Biochemist: The target is a LytTR family transcriptional regulator from Sphingobacteriaceae, and the binder is a nanobody. Residues are numbered straight along each chain as shown, not by an antibody scheme.
Target sequence: MQQLILNSKHVLVFEPSGSKIRIVVLEEGIESVCRKETLKNLKRFLTSKETKIFKGRLQLHKVNDAVEIIVKDKPIAIISTASLEKILNNLQ
Starting nanobody: EVQLVESGGGLVQAGGSLRLSCAASGSSFTIKLAGWYRQAPGKQRVVVASITKDGIAPYSNSVKGRFTISRDNAKNTVYLQMNSLKPEDTAVYYCWLRTSSRRSYWGQGTQVTVSS

Predicted starting complex, target first:
């Protein structure tokens, strides 16, 4: 399990869930949105030319060397691609 | 069900230290993620620090270098060591945890008051 404090209200959590990773945005400690995805596809997203992943209430958009986190169509935070890559490398 | 009991709050002068404890009790649970939030008067509750089962512990920028979160998995207890306290750290501090069942639990809160 891995995590980042995104801002004063939001924590991004990566939880193992069978063969996938559960990506969760907590808002004031309560799960706001989640998405399941394989670690392989998450890592591929970081190195590919694709700028967006997921098509729902949680989306990740690459902007330059950063990843913007979109929750319910609202950008809530931006994290460096390096920070996200470090998290993914520490997951099983 | 899981119950959380916070302790260690109180009144302290600026520059002082406090150690908060949050003891979790109940049947058949594992703490996957735990943290401390705080709420100052008239403000919204904000995250201070959180810690995974494996010890990954990010901090808010306002407390980095002054606060340390830790956990004792054998005792199901989470700690917040608060050093170099400032008047702006005055708030009700809430323990929070998320279990293996993905349920979240909040403590009742403990008051920390830092006088200048």
């Amino acid at each position: 399990m891995q995590q980042l404090i995104l801002n004063s209200k939001h924590v991004l959590v990566f939880e193992p869930s069978g063969s996938k990773i559960r990506i969760v945005v907590l808002e004031e400690g309560i799960e706001s949105v989640c998405r399941k995805e394989t670690l392989k596809n998450l890592k591929r997203f970081l190195t590919s030319k694709e700028t967006k992943i997921f098509k729902g209430r949680l989306q990740l958009h690459k902007v330059n060397d950063a990843v913007e986190i979109i929750v319910k169509d609202k950008p809530i935070a931006i994290i460096s691609t390096a920070s996200l890559e470090k998290i993914l490398n520490n997951l099983q | 069900e899981v119950q959380l009991v916070e302790s260690g709050g109180g009144l302290v002068q600026a520059g002082g230290s406090l150690r908060l404890s949050c003891a979790a009790s109940g049947s058949s649970f594992t703490i996957k993620l735990a943290g401390w939030y705080r709420q100052a008067p008239g403000k919204q509750r904000v995250v201070v620090a959180s810690i995974t089962k494996d010890g990954i512990a990010p901090y808010s920028n306002s407390v980095k270098g002054r606060f340390t979160i830790s956990r004792d998995n054998a005792k199901n207890t989470v700690y917040l060591q608060m050093n170099s306290l400032k008047p702006e750290d005055t708030a009700v501090y809430y323990c929070w945890l998320r279990t293996s069942s993905r349920r979240s639990y909040w403590g009742q809160g403990t008051q920390v008051t830092v006088s200048s």
Every structure and every verdict on binding here is computed; nothing has been measured. The first candidate carries one CDR2 substitution, I51→L. How does it fare?

Structural biologist: It is predicted to diminish binding sharply, so the starting design stays the best design so far. I51 only grazes the target's Q3, and with L51 the model no longer settles on a reliable placement. Leucine is as greasy as isoleucine but shaped differently, so the cause may be fit within the loop rather than lost contact; that is an inference.

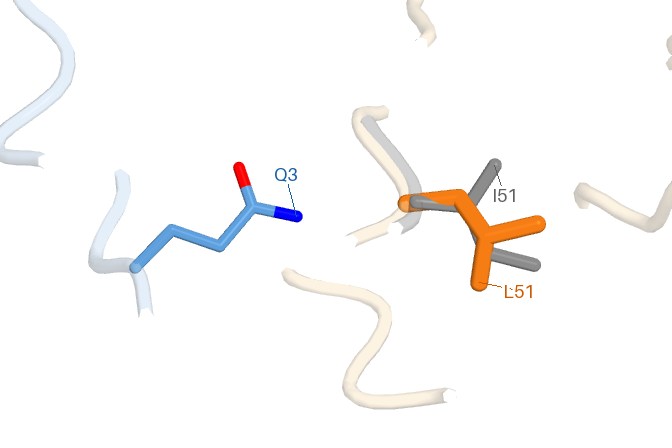
The I51→L substitution near target Q3, laid onto the earlier design's pose, with the old side chain gray, the new one orange and target residues blue. Throughout, dashed lines are the polar contacts of just the one model drawn; a bond that most other predictions lack is treated as absent in the text.

Biochemist: Next is L33→S + Y59→W, pairing a CDR1 position with one at the end of CDR2.

Structural biologist: Predicted affinity falls steeply, and neither substitution is kept. L33 lightly meets the target's M1, Q3, V13 and L26, while Y59 just reaches I5. The new pair has no dependable modelled interface. Serine gives up most of leucine's greasy surface and tryptophan adds bulk, but the two changes came together, so the blame can't be divided.

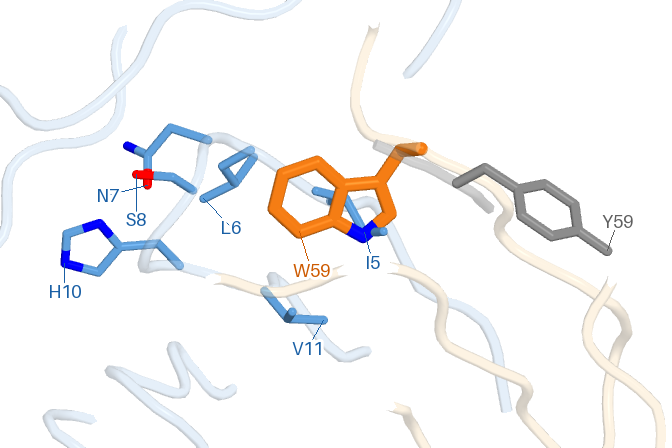
The Y59→W substitution beside target residues I5, L6, N7, S8, H10 and V11, laid onto the earlier design's pose.

Biochemist: What about I51→V + R102→W, in CDR2 and CDR3?

Structural biologist: This candidate is predicted to diminish binding, and the best design so far is unchanged. R102 forms a salt bridge with the target's E15, hydrogen-bonds to S17 and lies against R22, despite the like charge. Tryptophan can't replace that salt bridge, which may contribute to the fall. V51 changed too, and the interface is no longer placed with confidence, so the cause stays open.

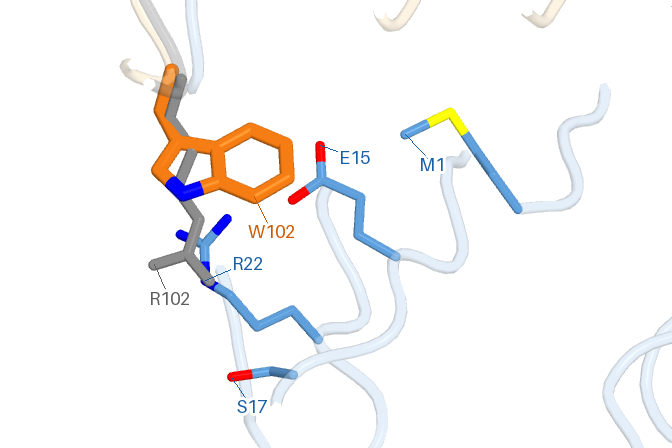
The R102→W substitution near target residues M1, E15, S17 and R22.

Biochemist: The next candidate is I56→T + R98→D, again spanning CDR2 and CDR3.

Structural biologist: Predicted affinity drops a long way, and both substitutions are left behind. R98 pairs with two target acids, E15 and E31. Aspartate reverses the charge and would face them as a third acid, a likely source of repulsion. I56 bonds to Q3 through its own backbone, which a new side chain needn't abolish, yet the model offers no trustworthy pose for either residue.

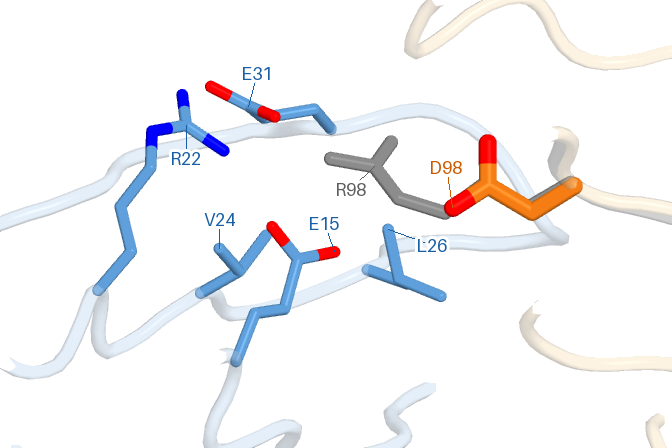
The R98→D substitution among target residues E15, R22, V24, L26 and E31, laid onto the earlier design's pose.

Biochemist: And R102→K + S104→H, both in CDR3?

Structural biologist: It is predicted to weaken binding greatly, so the starting design still leads. K102 keeps the positive charge that R102 directs at E15. S104 is small, and its side chain hydrogen-bonds to the backbone of the target's G29; histidine is much larger there. Crowding is possible, but with the modelled interface lost and two changes made, that remains a guess.

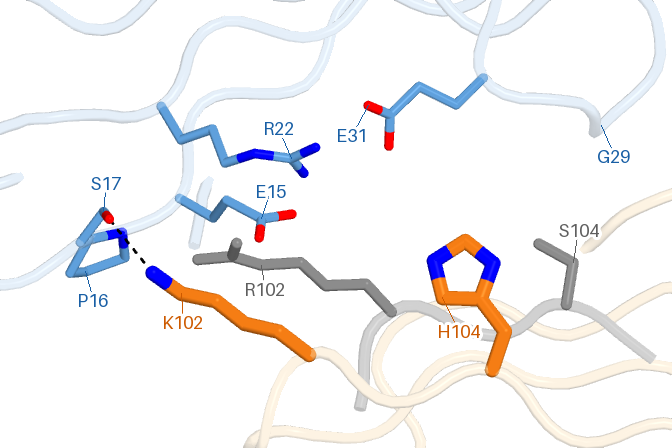
The R102→K and S104→H substitutions near target residues E15, P16, S17, R22, G29 and E31.

Biochemist: Then a single substitution, Y59→P, back at the end of CDR2.

Structural biologist: Predicted affinity falls, and Y59 stays. Tyrosine makes only a slight contact with I5, so lost contact seems too small an explanation. Proline stiffens a backbone, and that may disturb the neighbouring residues that do reach the target. The model finds no secure placement for it.

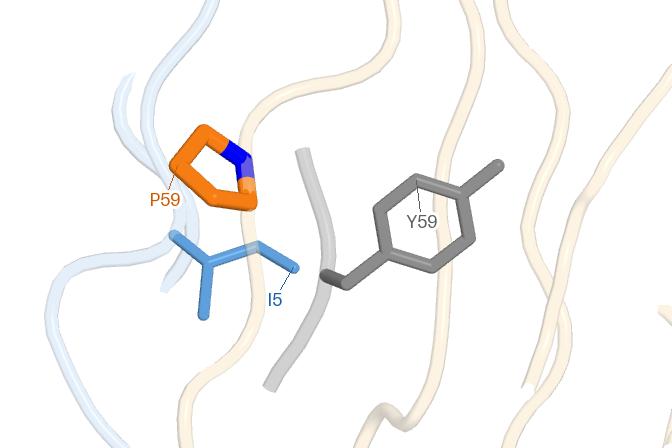
The Y59→P substitution near target I5, laid onto the earlier design's pose.

Biochemist: T52→N is another lone CDR2 substitution. What does it do?

Structural biologist: It is predicted to boost binding, and N52 is carried forward. T52 rests against M1 and Q3. N52 still touches Q3, and its side chain gains a hydrogen bond to the backbone of M1. Asparagine's amide is a likely reason: it offers more polar reach than threonine's hydroxyl. Since nothing else changed, this gain belongs to position 52.

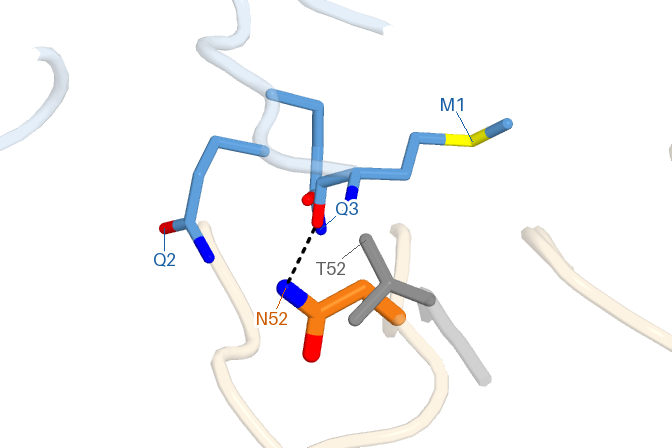
The T52→N substitution near target residues M1, Q2 and Q3.

Biochemist: With N52 in place, the next candidate adds K32→H + P58→S, in CDR1 and CDR2.

Structural biologist: Predicted affinity rises again, and both substitutions join the best design so far. P58 lies against Q3 and I5; S58 keeps the I5 contact and adds a side-chain hydrogen bond to that residue's backbone. H32 touches M1 less than K32 did. Nearby, S50 gains a backbone hydrogen bond to Q3, and N52 now contacts M1. Serine's polarity suits the exposed strand backbone, though the pair must share the credit.

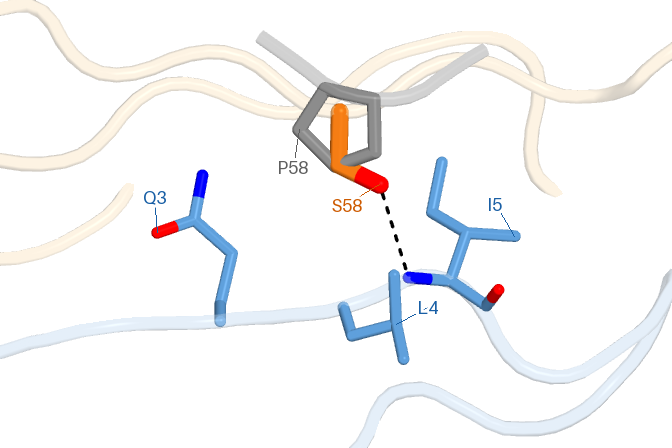
The P58→S substitution near target residues Q3, L4 and I5.

Biochemist: S58→I + Y59→W puts two larger side chains side by side. What is the result?

Structural biologist: A severe predicted loss of affinity, so S58 and Y59 are retained. Isoleucine can't make the side-chain hydrogen bond that S58 gives the I5 backbone, and it is bulkier. Either fact could matter, as could the tryptophan beside it. The modelled contacts are no longer reliable enough to tell.

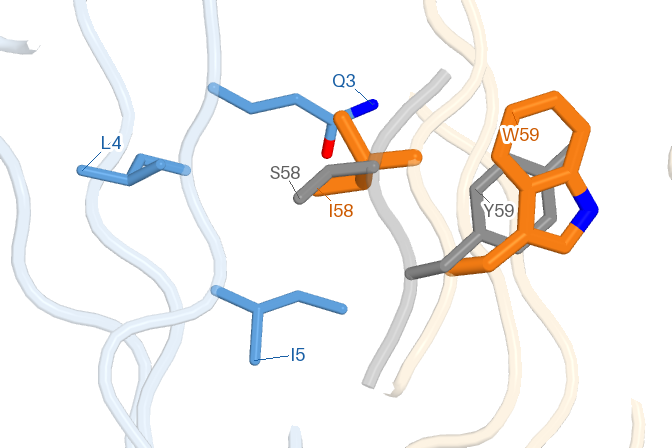
The S58→I and Y59→W substitutions near target residues Q3, L4 and I5.

Biochemist: Now a charged pair at the same edge, A57→K + S58→E.

Structural biologist: It is predicted to diminish binding severely, and neither change is kept. A57 has only a faint contact with Q3, while S58 both touches I5 and bonds to its backbone. Glutamate is longer and charged, and it would sit beside a greasy isoleucine, a plausible mismatch. Lysine arrived at the same time, and no confident contacts remain to separate them.

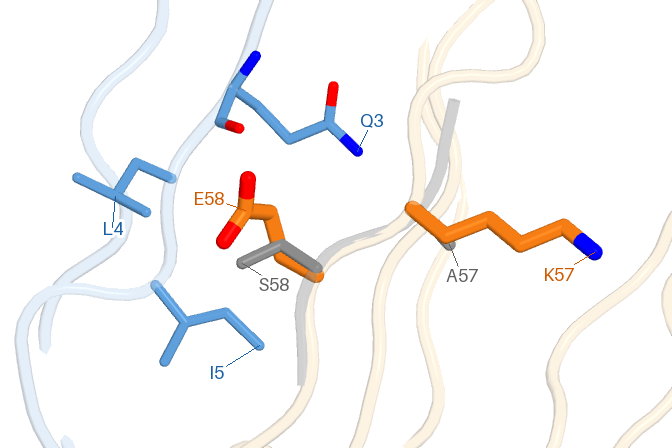
The A57→K and S58→E substitutions near target residues Q3, L4 and I5, laid onto the earlier design's pose.

Biochemist: What happens with N52→S + R98→S?

Structural biologist: Predicted affinity collapses, leaving the best design so far as it was. N52 contacts M1, and its side chain hydrogen-bonds to M1's backbone and to Q3; R98 holds its salt bridges with E15 and E31. Serine is shorter than either residue and has no charge, so both anchors are probably weakened. Which loss matters more can't be read from this pair.

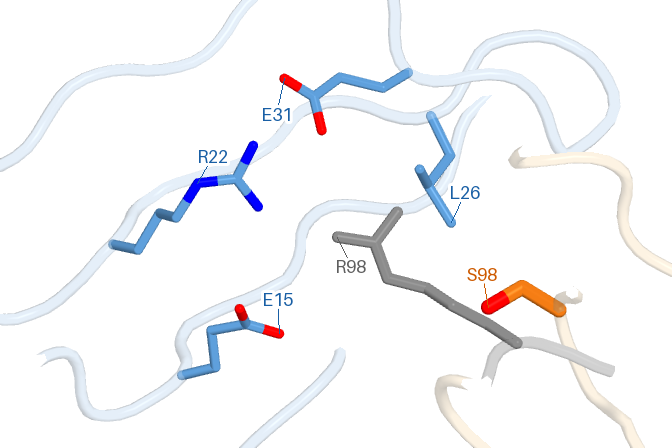
The R98→S substitution near target residues E15, R22, L26 and E31.

Biochemist: Position 98 changes again in I31→Y + R98→W.

Structural biologist: This one is predicted to boost binding, and both substitutions are carried forward. R98's salt bridges go, but W98 lies across V13, V24 and L26 and also touches E15 and E31. A broad aromatic surface probably suits that greasy patch. Y31, like I31, has no steady target contact. Elsewhere, D54's side chain bonds to the M1 backbone and W106 meets G29, while S50 loses its backbone bond to Q3. The gain belongs to the pair.

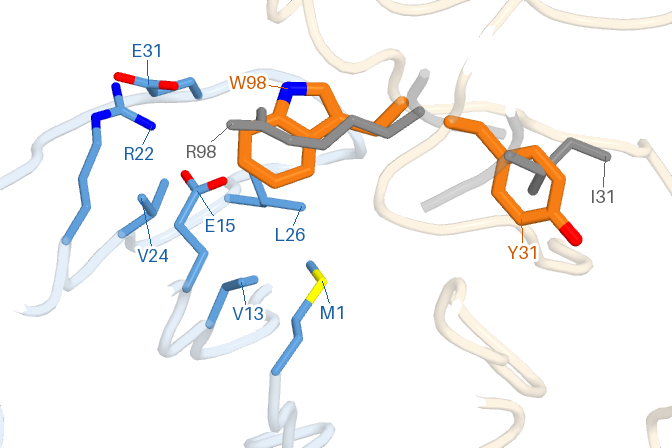
The I31→Y and R98→W substitutions near target residues M1, V13, E15, R22, V24, L26 and E31.

Biochemist: L33→D tests the CDR1 leucine alone. How does it do?

Structural biologist: Predicted affinity falls heavily, so L33 remains. Leucine rests against Q3, near V11, V13 and L26. Aspartate brings a negative charge into these largely greasy surroundings, which likely carries a cost, and the model can't place it dependably.

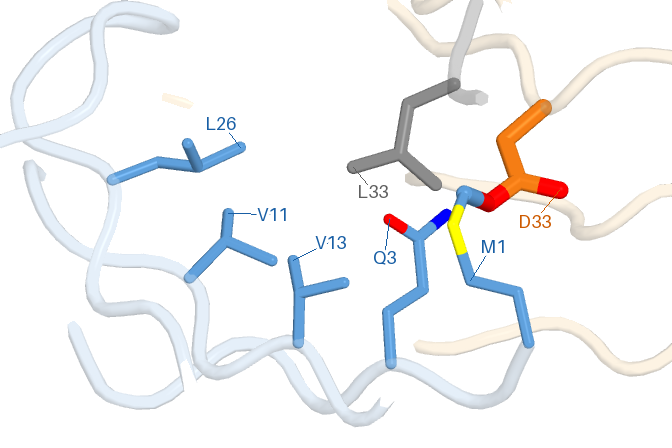
The L33→D substitution near target residues M1, Q3, V11, V13 and L26.

Biochemist: And H32→V + R102→K?

Structural biologist: Predicted affinity is about level, so the pair isn't adopted. V32 gains contact with M1, where H32 had nothing steady. K102 forms a salt bridge with E15, whereas R102 in the current design only lies against R22. Those contacts look like improvements, yet the prediction doesn't reward them, and the contacts don't explain why.

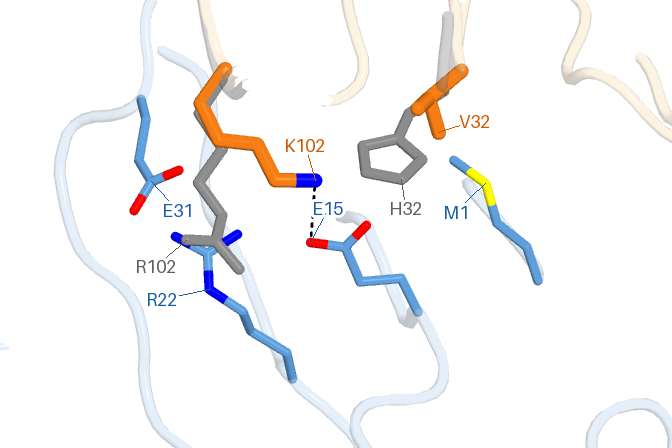
The H32→V and R102→K substitutions near target residues M1, E15, R22 and E31.

Biochemist: The next candidate is F29→R + I56→E.

Structural biologist: It is predicted to diminish binding, and both are dropped. E56 keeps the backbone hydrogen bond to Q3 and adds a side-chain bond to Q2. However, N52 loses its contact with Q3, and D54 loses its bond to the M1 backbone. The new bond may simply not repay those losses. R29, like F29, makes no steady contact, so its part is unknown.

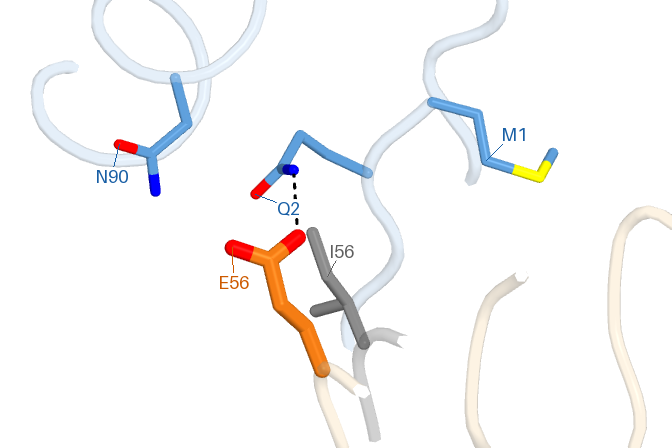
The I56→E substitution near target residues M1, Q2 and N90.

Biochemist: Now H32→Q + S50→I, one residue in CDR1 and one in CDR2.

Structural biologist: Predicted affinity rises, and both substitutions are carried forward. Q32 touches M1 and E15 and hydrogen-bonds to E15, where H32 had no steady contact. I50 trades S50's hydrogen bond to Q3 for contact with Q3 and V11, a fair match for a greasy side chain. S58's side chain shifts its bonding from the I5 backbone to Q3, both side chain and backbone, while W98 loses V13. The two changes share the credit.

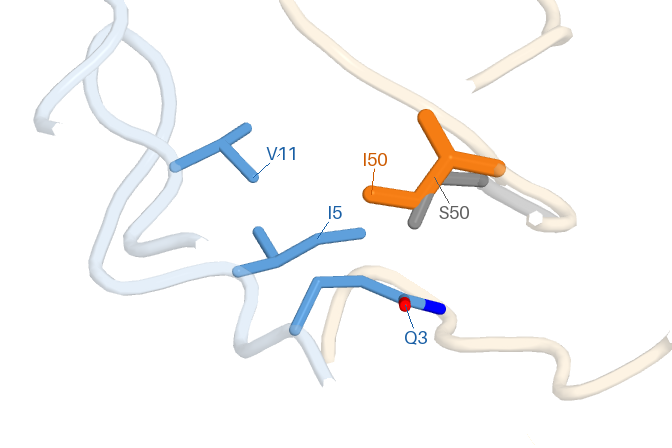
The S50→I substitution near target residues Q3, I5 and V11.

Biochemist: What does N52→T + S101→P do to that design?

Structural biologist: It is predicted to diminish binding, so N52 and S101 stay. T52 still touches M1 but loses N52's hydrogen bonds to Q3 and the M1 backbone. This agrees with the earlier lone T52→N result, though P101, which just brushes R22 and E31, may also contribute. Q32's bond to E15 disappears as well.

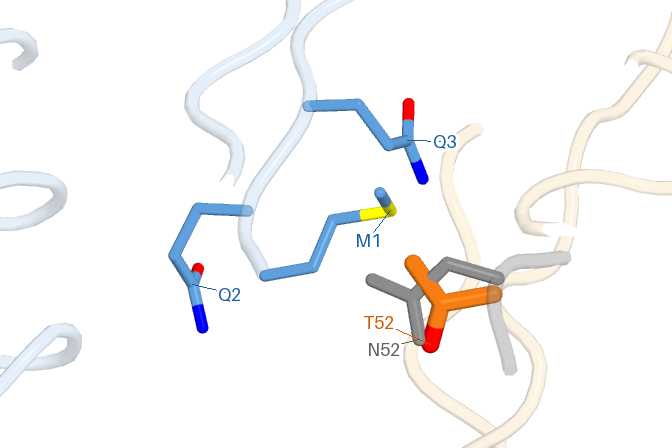
The N52→T substitution near target residues M1, Q2 and Q3.

Biochemist: L33→N is a milder polar test of the CDR1 leucine.

Structural biologist: Predicted affinity falls here too, and the leucine is kept. L33 lies against M1 and Q3; N33 has only a marginal contact with M1, and Q32 loses its bond to E15. As the sole substitution, it points to a need for leucine's greasy surface at this spot.

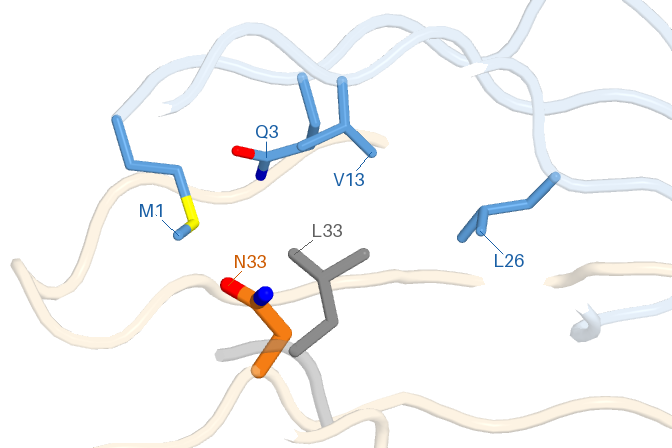
The L33→N substitution near target residues M1, Q3, V13 and L26.

Biochemist: And N52→D + S58→T, two modest changes in CDR2?

Structural biologist: Predicted affinity falls, and neither is adopted. D52 keeps contact with Q3 but loses the hydrogen bonds to Q3 and the M1 backbone. T58 touches L4 and I5 but gives up S58's bonds to Q3. I50, K53 and D54 lose contacts as well. The lost polar bonds are a likely reason, shared between the two.

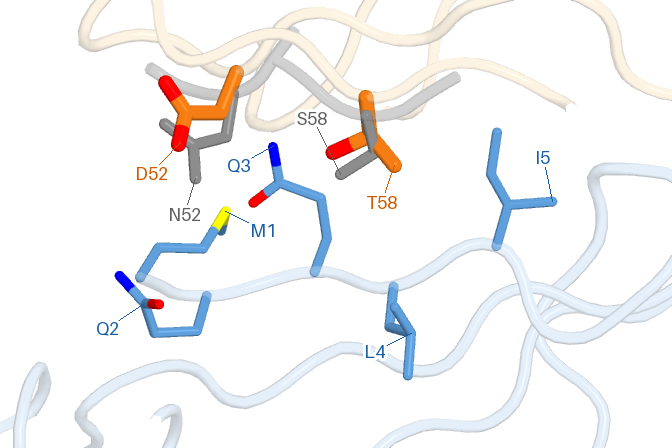
The N52→D and S58→T substitutions near target residues M1, Q2, Q3, L4 and I5.

Biochemist: Which design comes out best overall?

Structural biologist: The one completed by H32→Q + S50→I. Against the start it carries I31→Y, K32→Q, S50→I, T52→N, P58→S and R98→W, and its predicted affinity is far higher.
Best nanobody: EVQLVESGGGLVQAGGSLRLSCAASGSSFTYQLAGWYRQAPGKQRVVVAIINKDGIASYSNSVKGRFTISRDNAKNTVYLQMNSLKPEDTAVYYCWLWTSSRRSYWGQGTQVTVSS

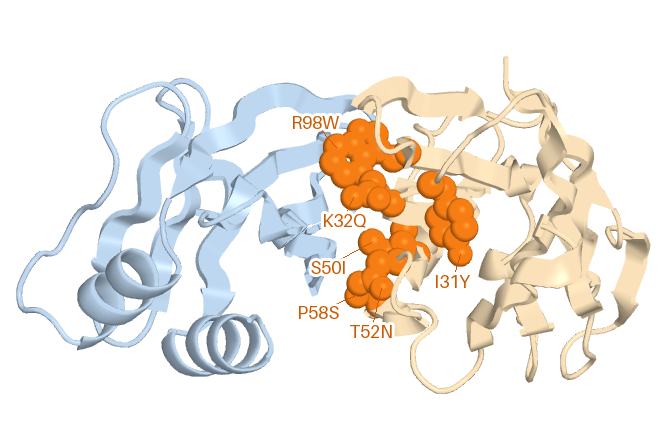
The whole final complex, with the target pale blue, the nanobody pale orange and the side chains that differ from the start shown as orange spheres.

Biochemist: So what does this target want from a binder?

Structural biologist: The predictions favor a binder that meets the target's first strand with short polar side chains and its greasy patch with broad or branched ones. At position 52, asparagine is best supported: it bonds to Q3 and the M1 backbone, and it beats threonine when tested alone. Serine at 58 serves the same strand, while the candidates with isoleucine, glutamate or threonine there all fall, each alongside another change.

Position 33 wants leucine. Asparagine and aspartate each lower predicted affinity on their own. Isoleucine at 50 looks useful against Q3 and V11, and glutamine at 32 can reach E15, but those two arrived together.

At 98, tryptophan over V24 and L26 is favored, although it came with Y31. Arginine's salt bridges offer another solution, while aspartate and serine supply neither charge pairing nor a broad greasy surface. At 102, a positive charge is sensible near E15, but lysine gives no clear advantage over arginine.

In the modelled complex, the unchanged W96 and S104 also hold G29, and V47 pairs with S8 backbone to backbone, so they are worth preserving. Avoid acids at 33 and proline at 59, and treat I51 with care: even leucine is predicted to cost a great deal there, for reasons the contacts don't show.